# Single replacements in a nanobody against a Roseobacteraceae monooxygenase

The target was the antibiotic biosynthesis monooxygenase from Roseobacteraceae.

Target sequence: MQDTTQNHVMETVLFKLKDGVTTDAFLKAAEASVTYVENCSGFISRRLSGAAGTQWVETIEWASLADAEAASAGLAAAEGIGDFLAAVDETSVAMHHTQVQLSLR

Starting nanobody (VHH), numbered sequentially along the chain: EVQLVESGGGLVQPGGSLRLSCAASGGTSSIGAIGWFRQAPGKEREFVAAIARRSGDTAYADSVKGRFTISADNSKNTAYLQMNSLKPEDTAVYYCAKVEYLGLGDWGQGTLVTVSS

Computed backbone of the complex, before any changes:
Amino acid sequence: MQDTTQNHVMETVLFKLKDGVTTDAFLKAAEASVTYVENCSGFISRRLSGAAGTQWVETIEWASLADAEAASAGLAAAEGIGDFLAAVDETSVAMHHTQVQLSLR
Amino acid sequence: EVQLVESGGGLVQPGGSLRLSCAASGGTSSIGAIGWFRQAPGKEREFVAAIARRSGDTAYADSVKGRFTISADNSKNTAYLQMNSLKPEDTAVYYCAKVEYLGLGDWGQGTLVTVSS
Repeated sequence: MQDTTQNHVMETVLFKLKDGVTTDAFLKAAEASVTYVENCSGFISRRLSGAAGTQWVETIEWASLADAEAASAGLAAAEGIGDFLAAVDETSVAMHHTQVQLSLR
Repeated sequence: EVQLVESGGGLVQPGGSLRLSCAASGGTSSIGAIGWFRQAPGKEREFVAAIARRSGDTAYADSVKGRFTISADNSKNTAYLQMNSLKPEDTAVYYCAKVEYLGLGDWGQGTLVTVSS
């Protein structure tokens, strides 16, 4: 029995890349985000999916909503994050926090 | 439906101080983090500082660390940016926004800070 979902929050971020940004360039820029997110308090798991010219989806599981919000507050100050943030079309971003209700495996 | 209004800008001499306010209204219970950004003439908007309301965690751009302090008064739904030891390079329009992981909520109208001798 897993009790890992009691306060866990899924952070789902939907976004598109700016015109001209390739998948490879974006994934290289995302390396700074990997270091940042892995060291945030409450981080559990992350998946980032998409391709240039399409919808991207990022999901991050956090131990709590407060952890997710703290990570959001600190992202822009993260070392080396500028290229990652600059690649995203900020007008396309939608973010949702949902409580984990069911987790299998 | 969250509205953010900045205030507190003005003209100040180098070395001076100003305190900016970001007052939130509307559906403010959905605000998890608030940030300050600034845009100087001819430059891109840049991050200044952010605070997570629930945890109190803060983050700062390297250029303002030790000089600027962000705080929040959750009972007033207001965030503050205390700016000390101001330099001419801090001259910009300052904006507050709801901060999300990769994006920002609606921007306020901005408040002009001019640091000039």

All structures and binding effects described here were predicted by computation, and none is an experimental finding.

Round 1. G32P, in CDR1, scored below the starting design. Binder Gly32 had only grazed Glu69 on a target helix. Proline made fuller contact with it, and binder Tyr101 gained a hydrogen bond to target Glu58. These gains did not explain the result, though the loop may need glycine's small size or backbone freedom. Glycine stayed.

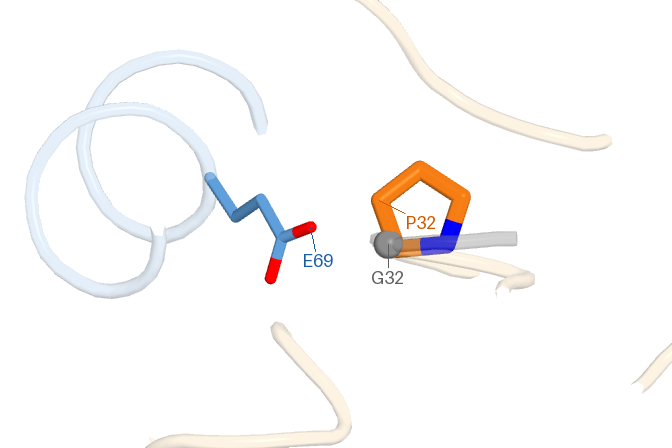
G32P beside target Glu69, with the old side chain in gray, the new one in orange and target residues in blue. In every panel, a dashed line is a polar contact in that particular model; the description keeps to bonds found in a majority of the models.

Round 2. The CDR3 replacement Y101M was disfavored by the calculation and dropped. Tyrosine had lain against target Val13, Val37, Glu58, Ile60 and Leu75. Methionine kept Leu75 and the backbone hydrogen bond to target Ser72, but traded the rest for Glu11 and Ala71. A slim, flexible chain probably filled this largely nonpolar pocket less well than a ring.

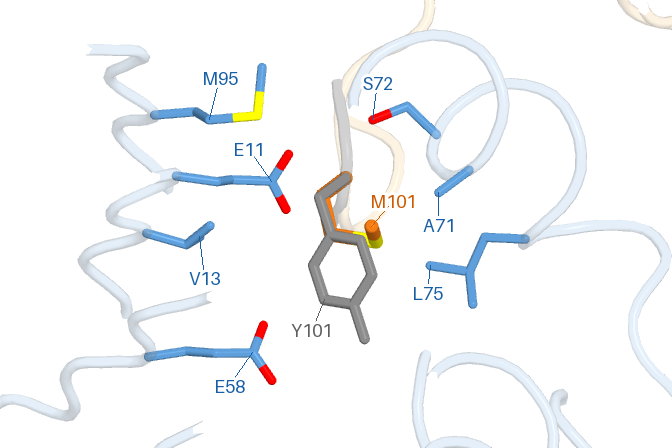
Y101M among target Glu11, Val13, Glu58, Ala71, Ser72 and Leu75.

Round 3. A52R, in CDR2, underperformed badly in silico and was discarded. Alanine had rested against target Glu69 and Ala70, whereas the arginine variant could not be placed reliably. Despite the acidic neighbor, there was probably too little room beside the helix for a long, positive side chain.

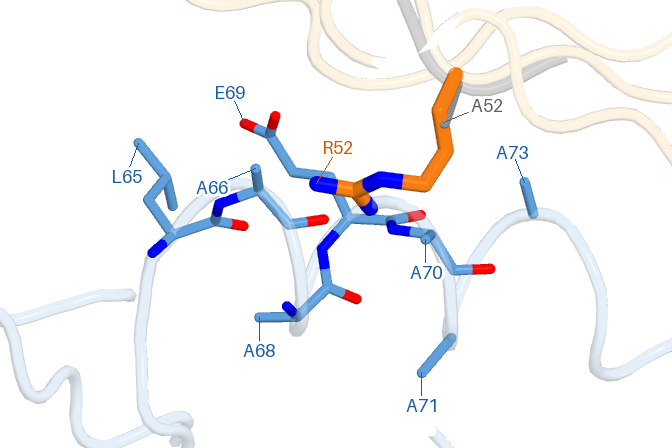
A52R laid onto the earlier design's pose, near target Ala66, Glu69, Ala70 and Ala73.

Round 4. With L102I in CDR3, the nanobody was expected to be a weaker binder, so leucine stayed. Isoleucine kept target Val13, Phe15 and Phe84 but exchanged Val93 for Val88, while binder Tyr101 gained a hydrogen bond to target Arg46. Since the two isomers are similarly hydrophobic, shape seemed to matter here.

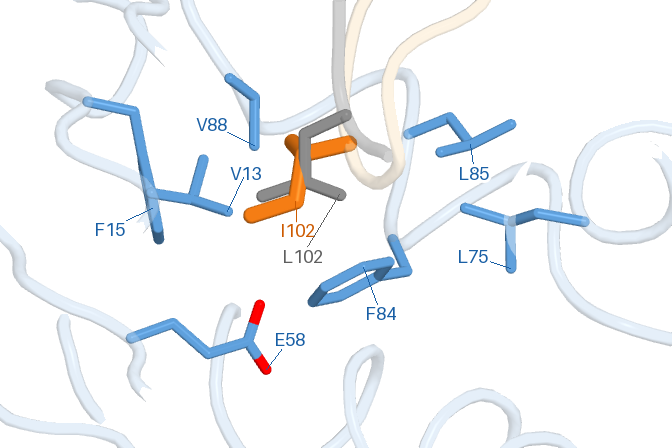
L102I among target Val13, Phe15, Phe84 and Val88.

Round 5. G103T, in CDR3, scored above the starting design and became the running best. Threonine settled against target Val93, which glycine had only brushed. Binder Tyr101 gained a hydrogen bond to target Glu58 but lost Val37, and binder Arg54 and Leu102 lost target Leu65 and Val13, respectively. Covering the valine and adding the bond may have outweighed those losses.

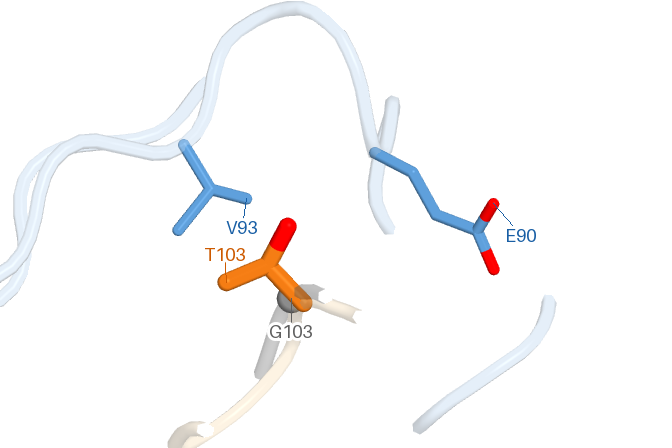
G103T beside target Glu90 and Val93.

Round 6. The calculation strongly disfavored R54V in CDR2, and arginine was retained. Valine still touched target Glu69 but could not reproduce arginine's salt bridge to it. Binder Tyr101 also lost its backbone hydrogen bond to target Ser72, suggesting that the charge pair helped seat the nanobody along the helix.

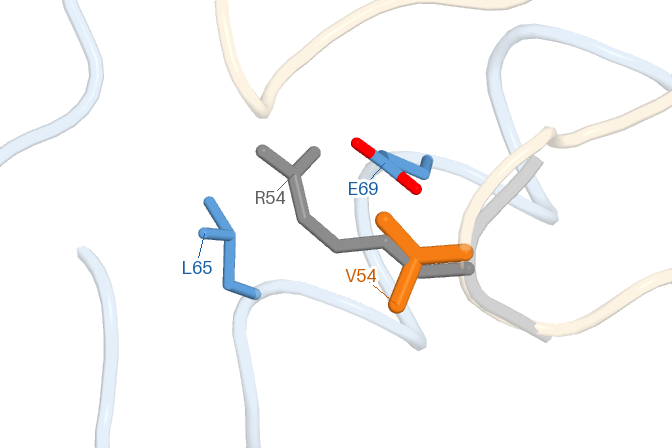
R54V beside target Leu65 and Glu69.

Round 7. G32S scored far below the running best and was set aside. Like proline, serine increased contact with target Glu69. That so small a side chain was costly hinted at a tight space or a CDR1 conformation suited to glycine, although the contacts alone gave no explanation.

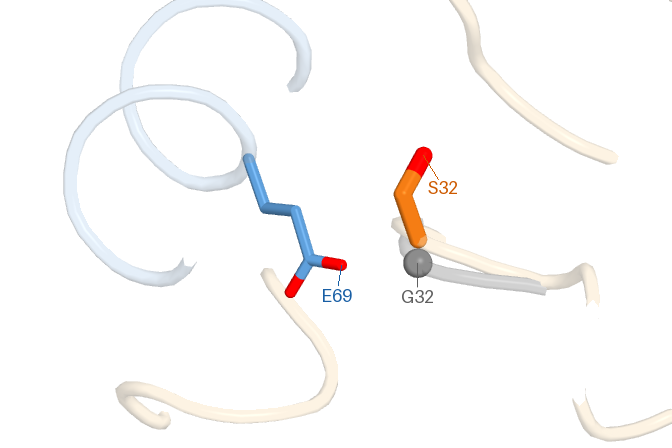
G32S next to target Glu69.

Round 8. L102Y was expected to give a much weaker binder and was not kept. Tyrosine retained leucine's contacts with target Phe15, Phe84 and Val93, reached Val13, and formed hydrogen bonds to Arg46 and Glu58. However, binder Tyr101 lost its contact and hydrogen bond with target Glu58, along with its backbone bond to Ser72. The new ring apparently gained at its neighbor's expense.

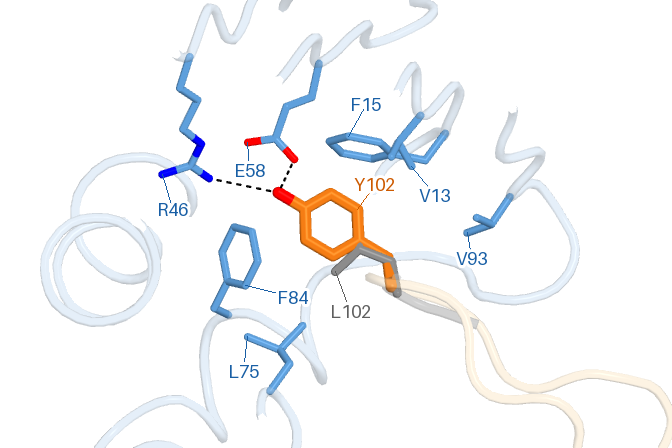
L102Y among target Val13, Phe15, Arg46, Glu58, Phe84 and Val93.

Round 9. L102F underperformed the running best in silico. Phenylalanine kept leucine's partners and added target Val13, Leu85 and Val88, so lost contacts were not the explanation. The rigid ring may have fitted the hydrophobic pocket less comfortably than leucine, which was retained.

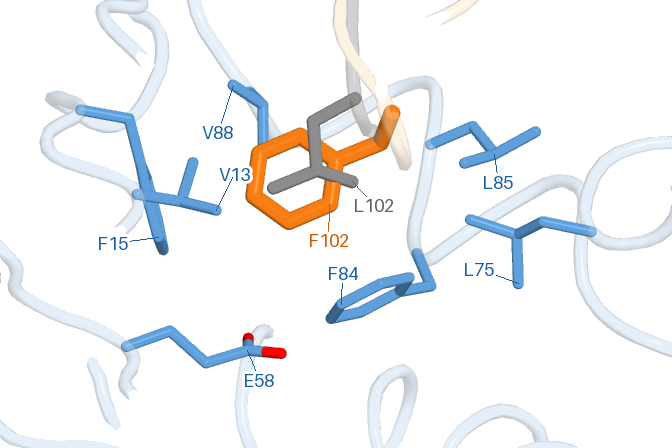
L102F among target Val13, Phe15, Phe84, Leu85 and Val88.

Round 10. L104Y, in CDR3, was favored by the calculation, making G103T + L104Y the running best. Leucine had made no consistent contact with the target, and tyrosine only skimmed target Ala76. So light a touch hardly explained the gain, and an effect on the loop's own shape remained possible.

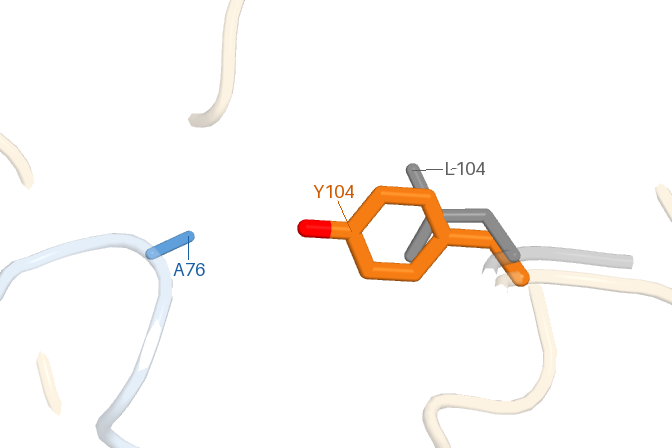
L104Y near target Ala76.

Round 11. Y101W outperformed the running best in silico and was carried forward. Tryptophan preserved tyrosine's contacts with target Glu11, Val13, Glu58, Ile60 and Leu75, a hydrogen bond to Glu58, and the backbone bond to Ser72. It also pressed against target Tyr36, Val37, Ala71 and Ser72. The larger indole probably filled the pocket more completely while still offering a hydrogen bond donor.

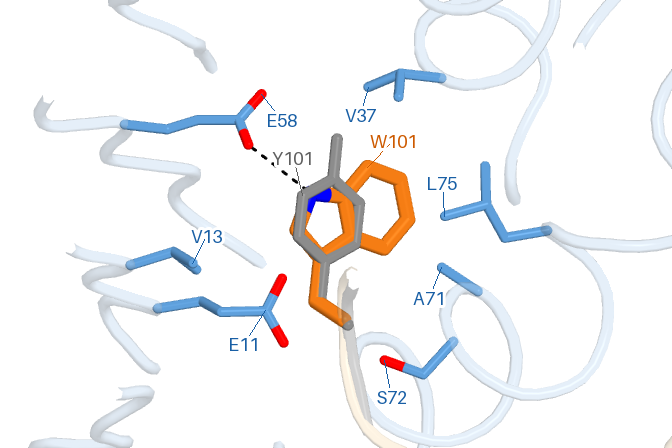
Y101W among target Glu11, Val13, Val37, Glu58, Ala71, Ser72 and Leu75.

Round 12. A33H, in CDR1, scored far below the running best, now Y101W + G103T + L104Y. Binder Ala33 had sat against target Ala73, and with histidine no dependable binding arrangement emerged. Such a close meeting of alanines likely left no space for a ring. Alanine stayed.

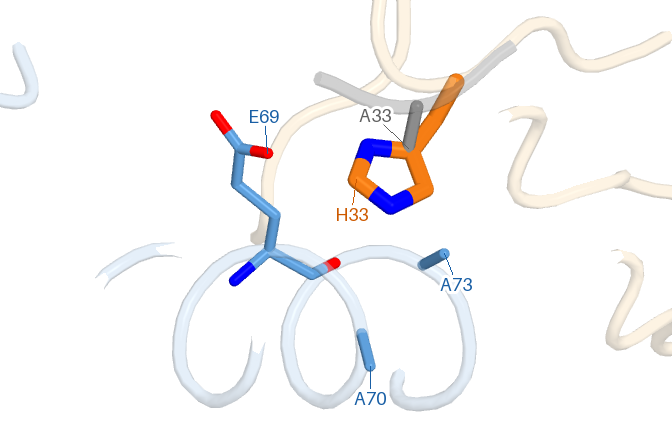
A33H near target Glu69, Ala70 and Ala73.

Round 13. The CDR2 replacement A59L was strongly disfavored by the calculation and dropped. Alanine had lightly touched target Ala73, Gly74 and Ala77. Leucine leaned on Gly74 alone, while binder Arg54 regained target Leu65. The extra bulk may have kept the nanobody from lying flat against the helix.

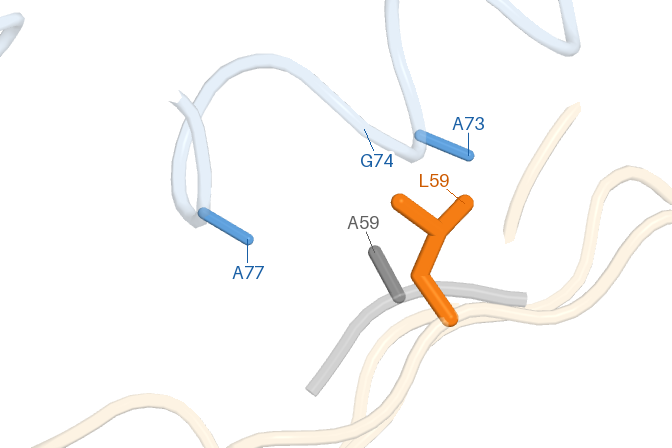
A59L facing target Ala73, Gly74 and Ala77.

Round 14. With A59D, the design was expected to be a much weaker binder, and alanine was again retained. Aspartate made firmer contact with target Gly74 and Ala77, neither of which could balance its charge. Because nonpolar leucine had also fared poorly, size looked like the shared problem.

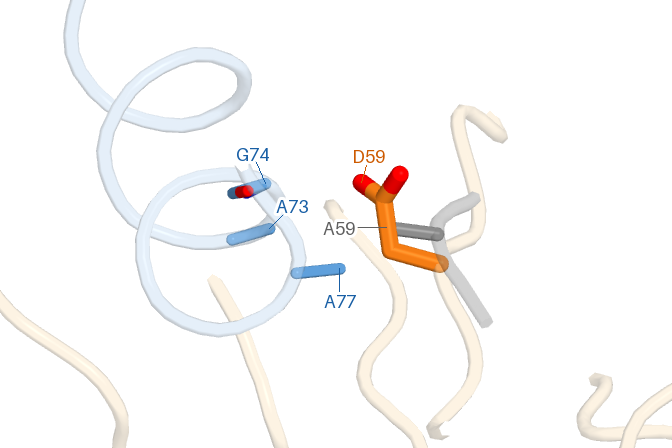
A59D facing target Ala73, Gly74 and Ala77.

Round 15. L102F, this time alongside binder Trp101 and Tyr104, scored far below the running best and was discarded. Phenylalanine added target Val13, Leu75, Leu85 and Val88 to leucine's contacts, but binder Trp101 no longer lay snugly against target Glu11 and Glu58. The adjacent rings may have competed for space, which would fit the larger penalty than in round 9.

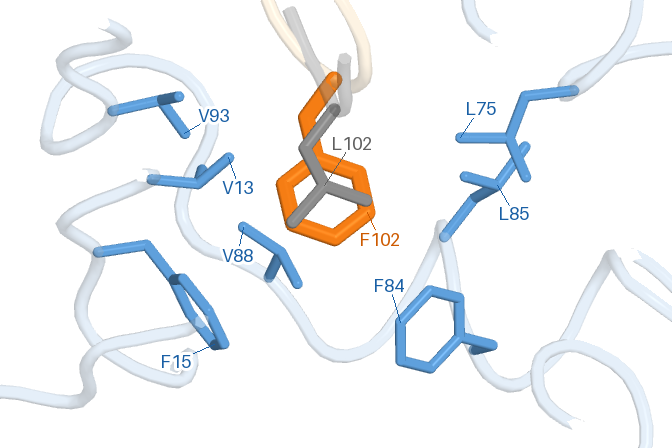
L102F among target Val13, Phe15, Leu75, Phe84, Leu85, Val88 and Val93.

Round 16. D57L, in CDR2, scored about level with the running best, and aspartate stayed. Both side chains rested on target Ala70. That contact appeared to depend little on whether the binder supplied a charged or a nonpolar group.

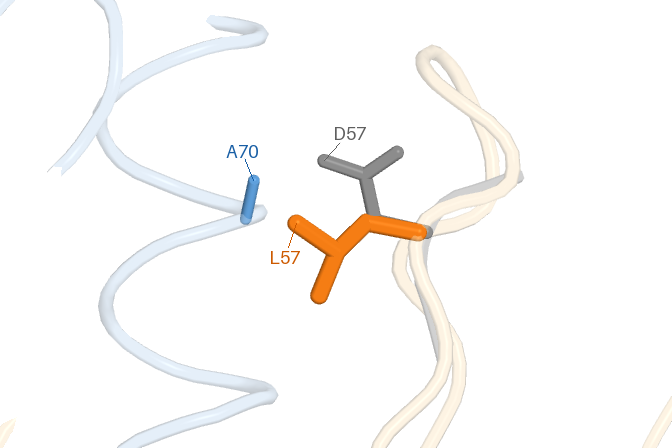
D57L beside target Ala70.

Round 17. G32R underperformed by a wide margin in silico and was not kept. Where glycine had scarcely reached target Glu69, arginine formed a salt bridge to it and touched Leu65. Binder Ala52 and Arg54 also gained target Glu69 and Leu65, respectively. The added contacts did not account for the outcome, which again suggested a need for glycine itself.

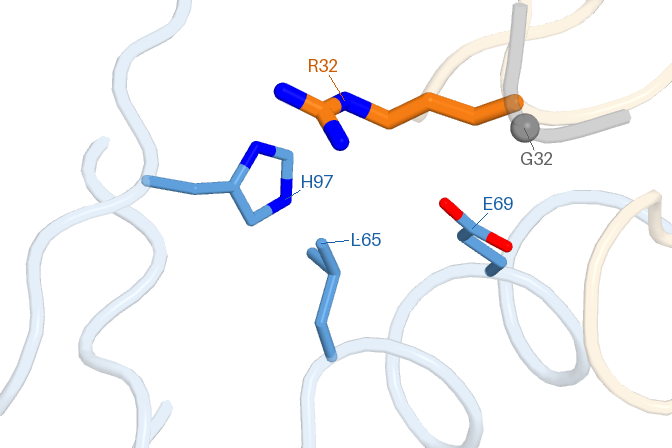
G32R near target Leu65, Glu69 and His97.

Round 18. The calculation was essentially indifferent to T103S, so threonine remained. Serine maintained the contact with target Val93, and binder Arg54 picked up target Leu65. Threonine's methyl group therefore seemed dispensable.

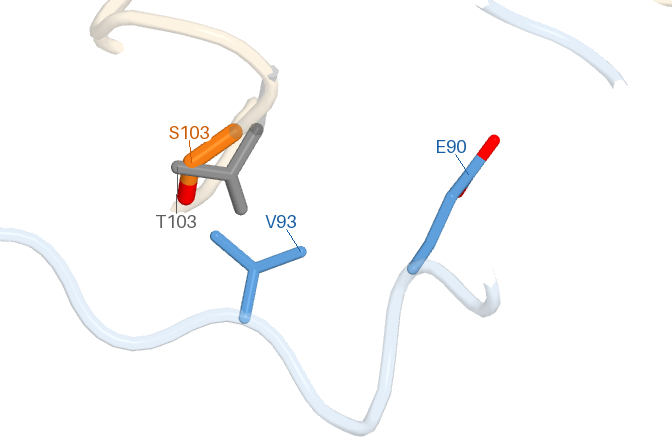
T103S beside target Glu90 and Val93.

The best design overall was Y101W + G103T + L104Y. It scored far above the starting design, and its interface was predicted with confidence.

Final sequence: EVQLVESGGGLVQPGGSLRLSCAASGGTSSIGAIGWFRQAPGKEREFVAAIARRSGDTAYADSVKGRFTISADNSKNTAYLQMNSLKPEDTAVYYCAKVEWLTYGDWGQGTLVTVSS

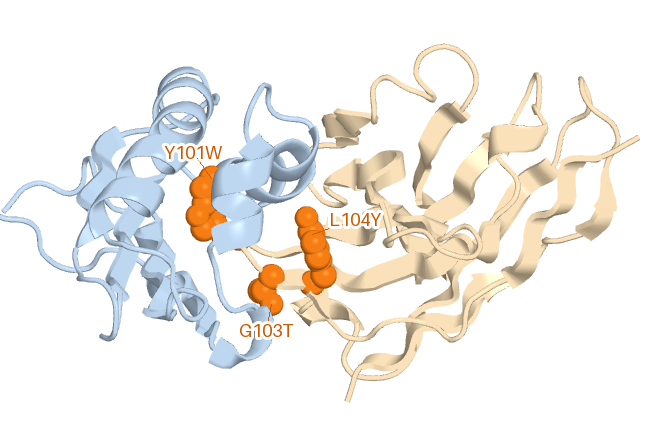
The whole final complex, with the target in pale blue, the binder in pale orange and the side chains of Y101W + G103T + L104Y as orange spheres.

Against this target, the predictions favored a CDR3 that filled the largely hydrophobic pocket between strands and helices. Binder position 101 did best with tryptophan, a large aromatic residue able to donate a hydrogen bond to target Glu58. Position 102 preferred leucine against target Phe15, Phe84 and Val93. Threonine or serine suited position 103 beside target Val93, and tyrosine helped at 104 for reasons the contacts left unclear.

Along the target helix from Glu69 to Ala77, the predictions favored keeping binder Gly32, Ala33, Ala52 and Ala59 small, with Arg54 paired to target Glu69. Binder position 57 accepted aspartate or leucine, while binder Phe47 and Ala50 contacted the helix but were never varied. The calculations argued against enlarging the small residues, removing the salt bridge, or putting methionine at 101 or isoleucine or an aromatic ring at 102, even where a replacement added contacts.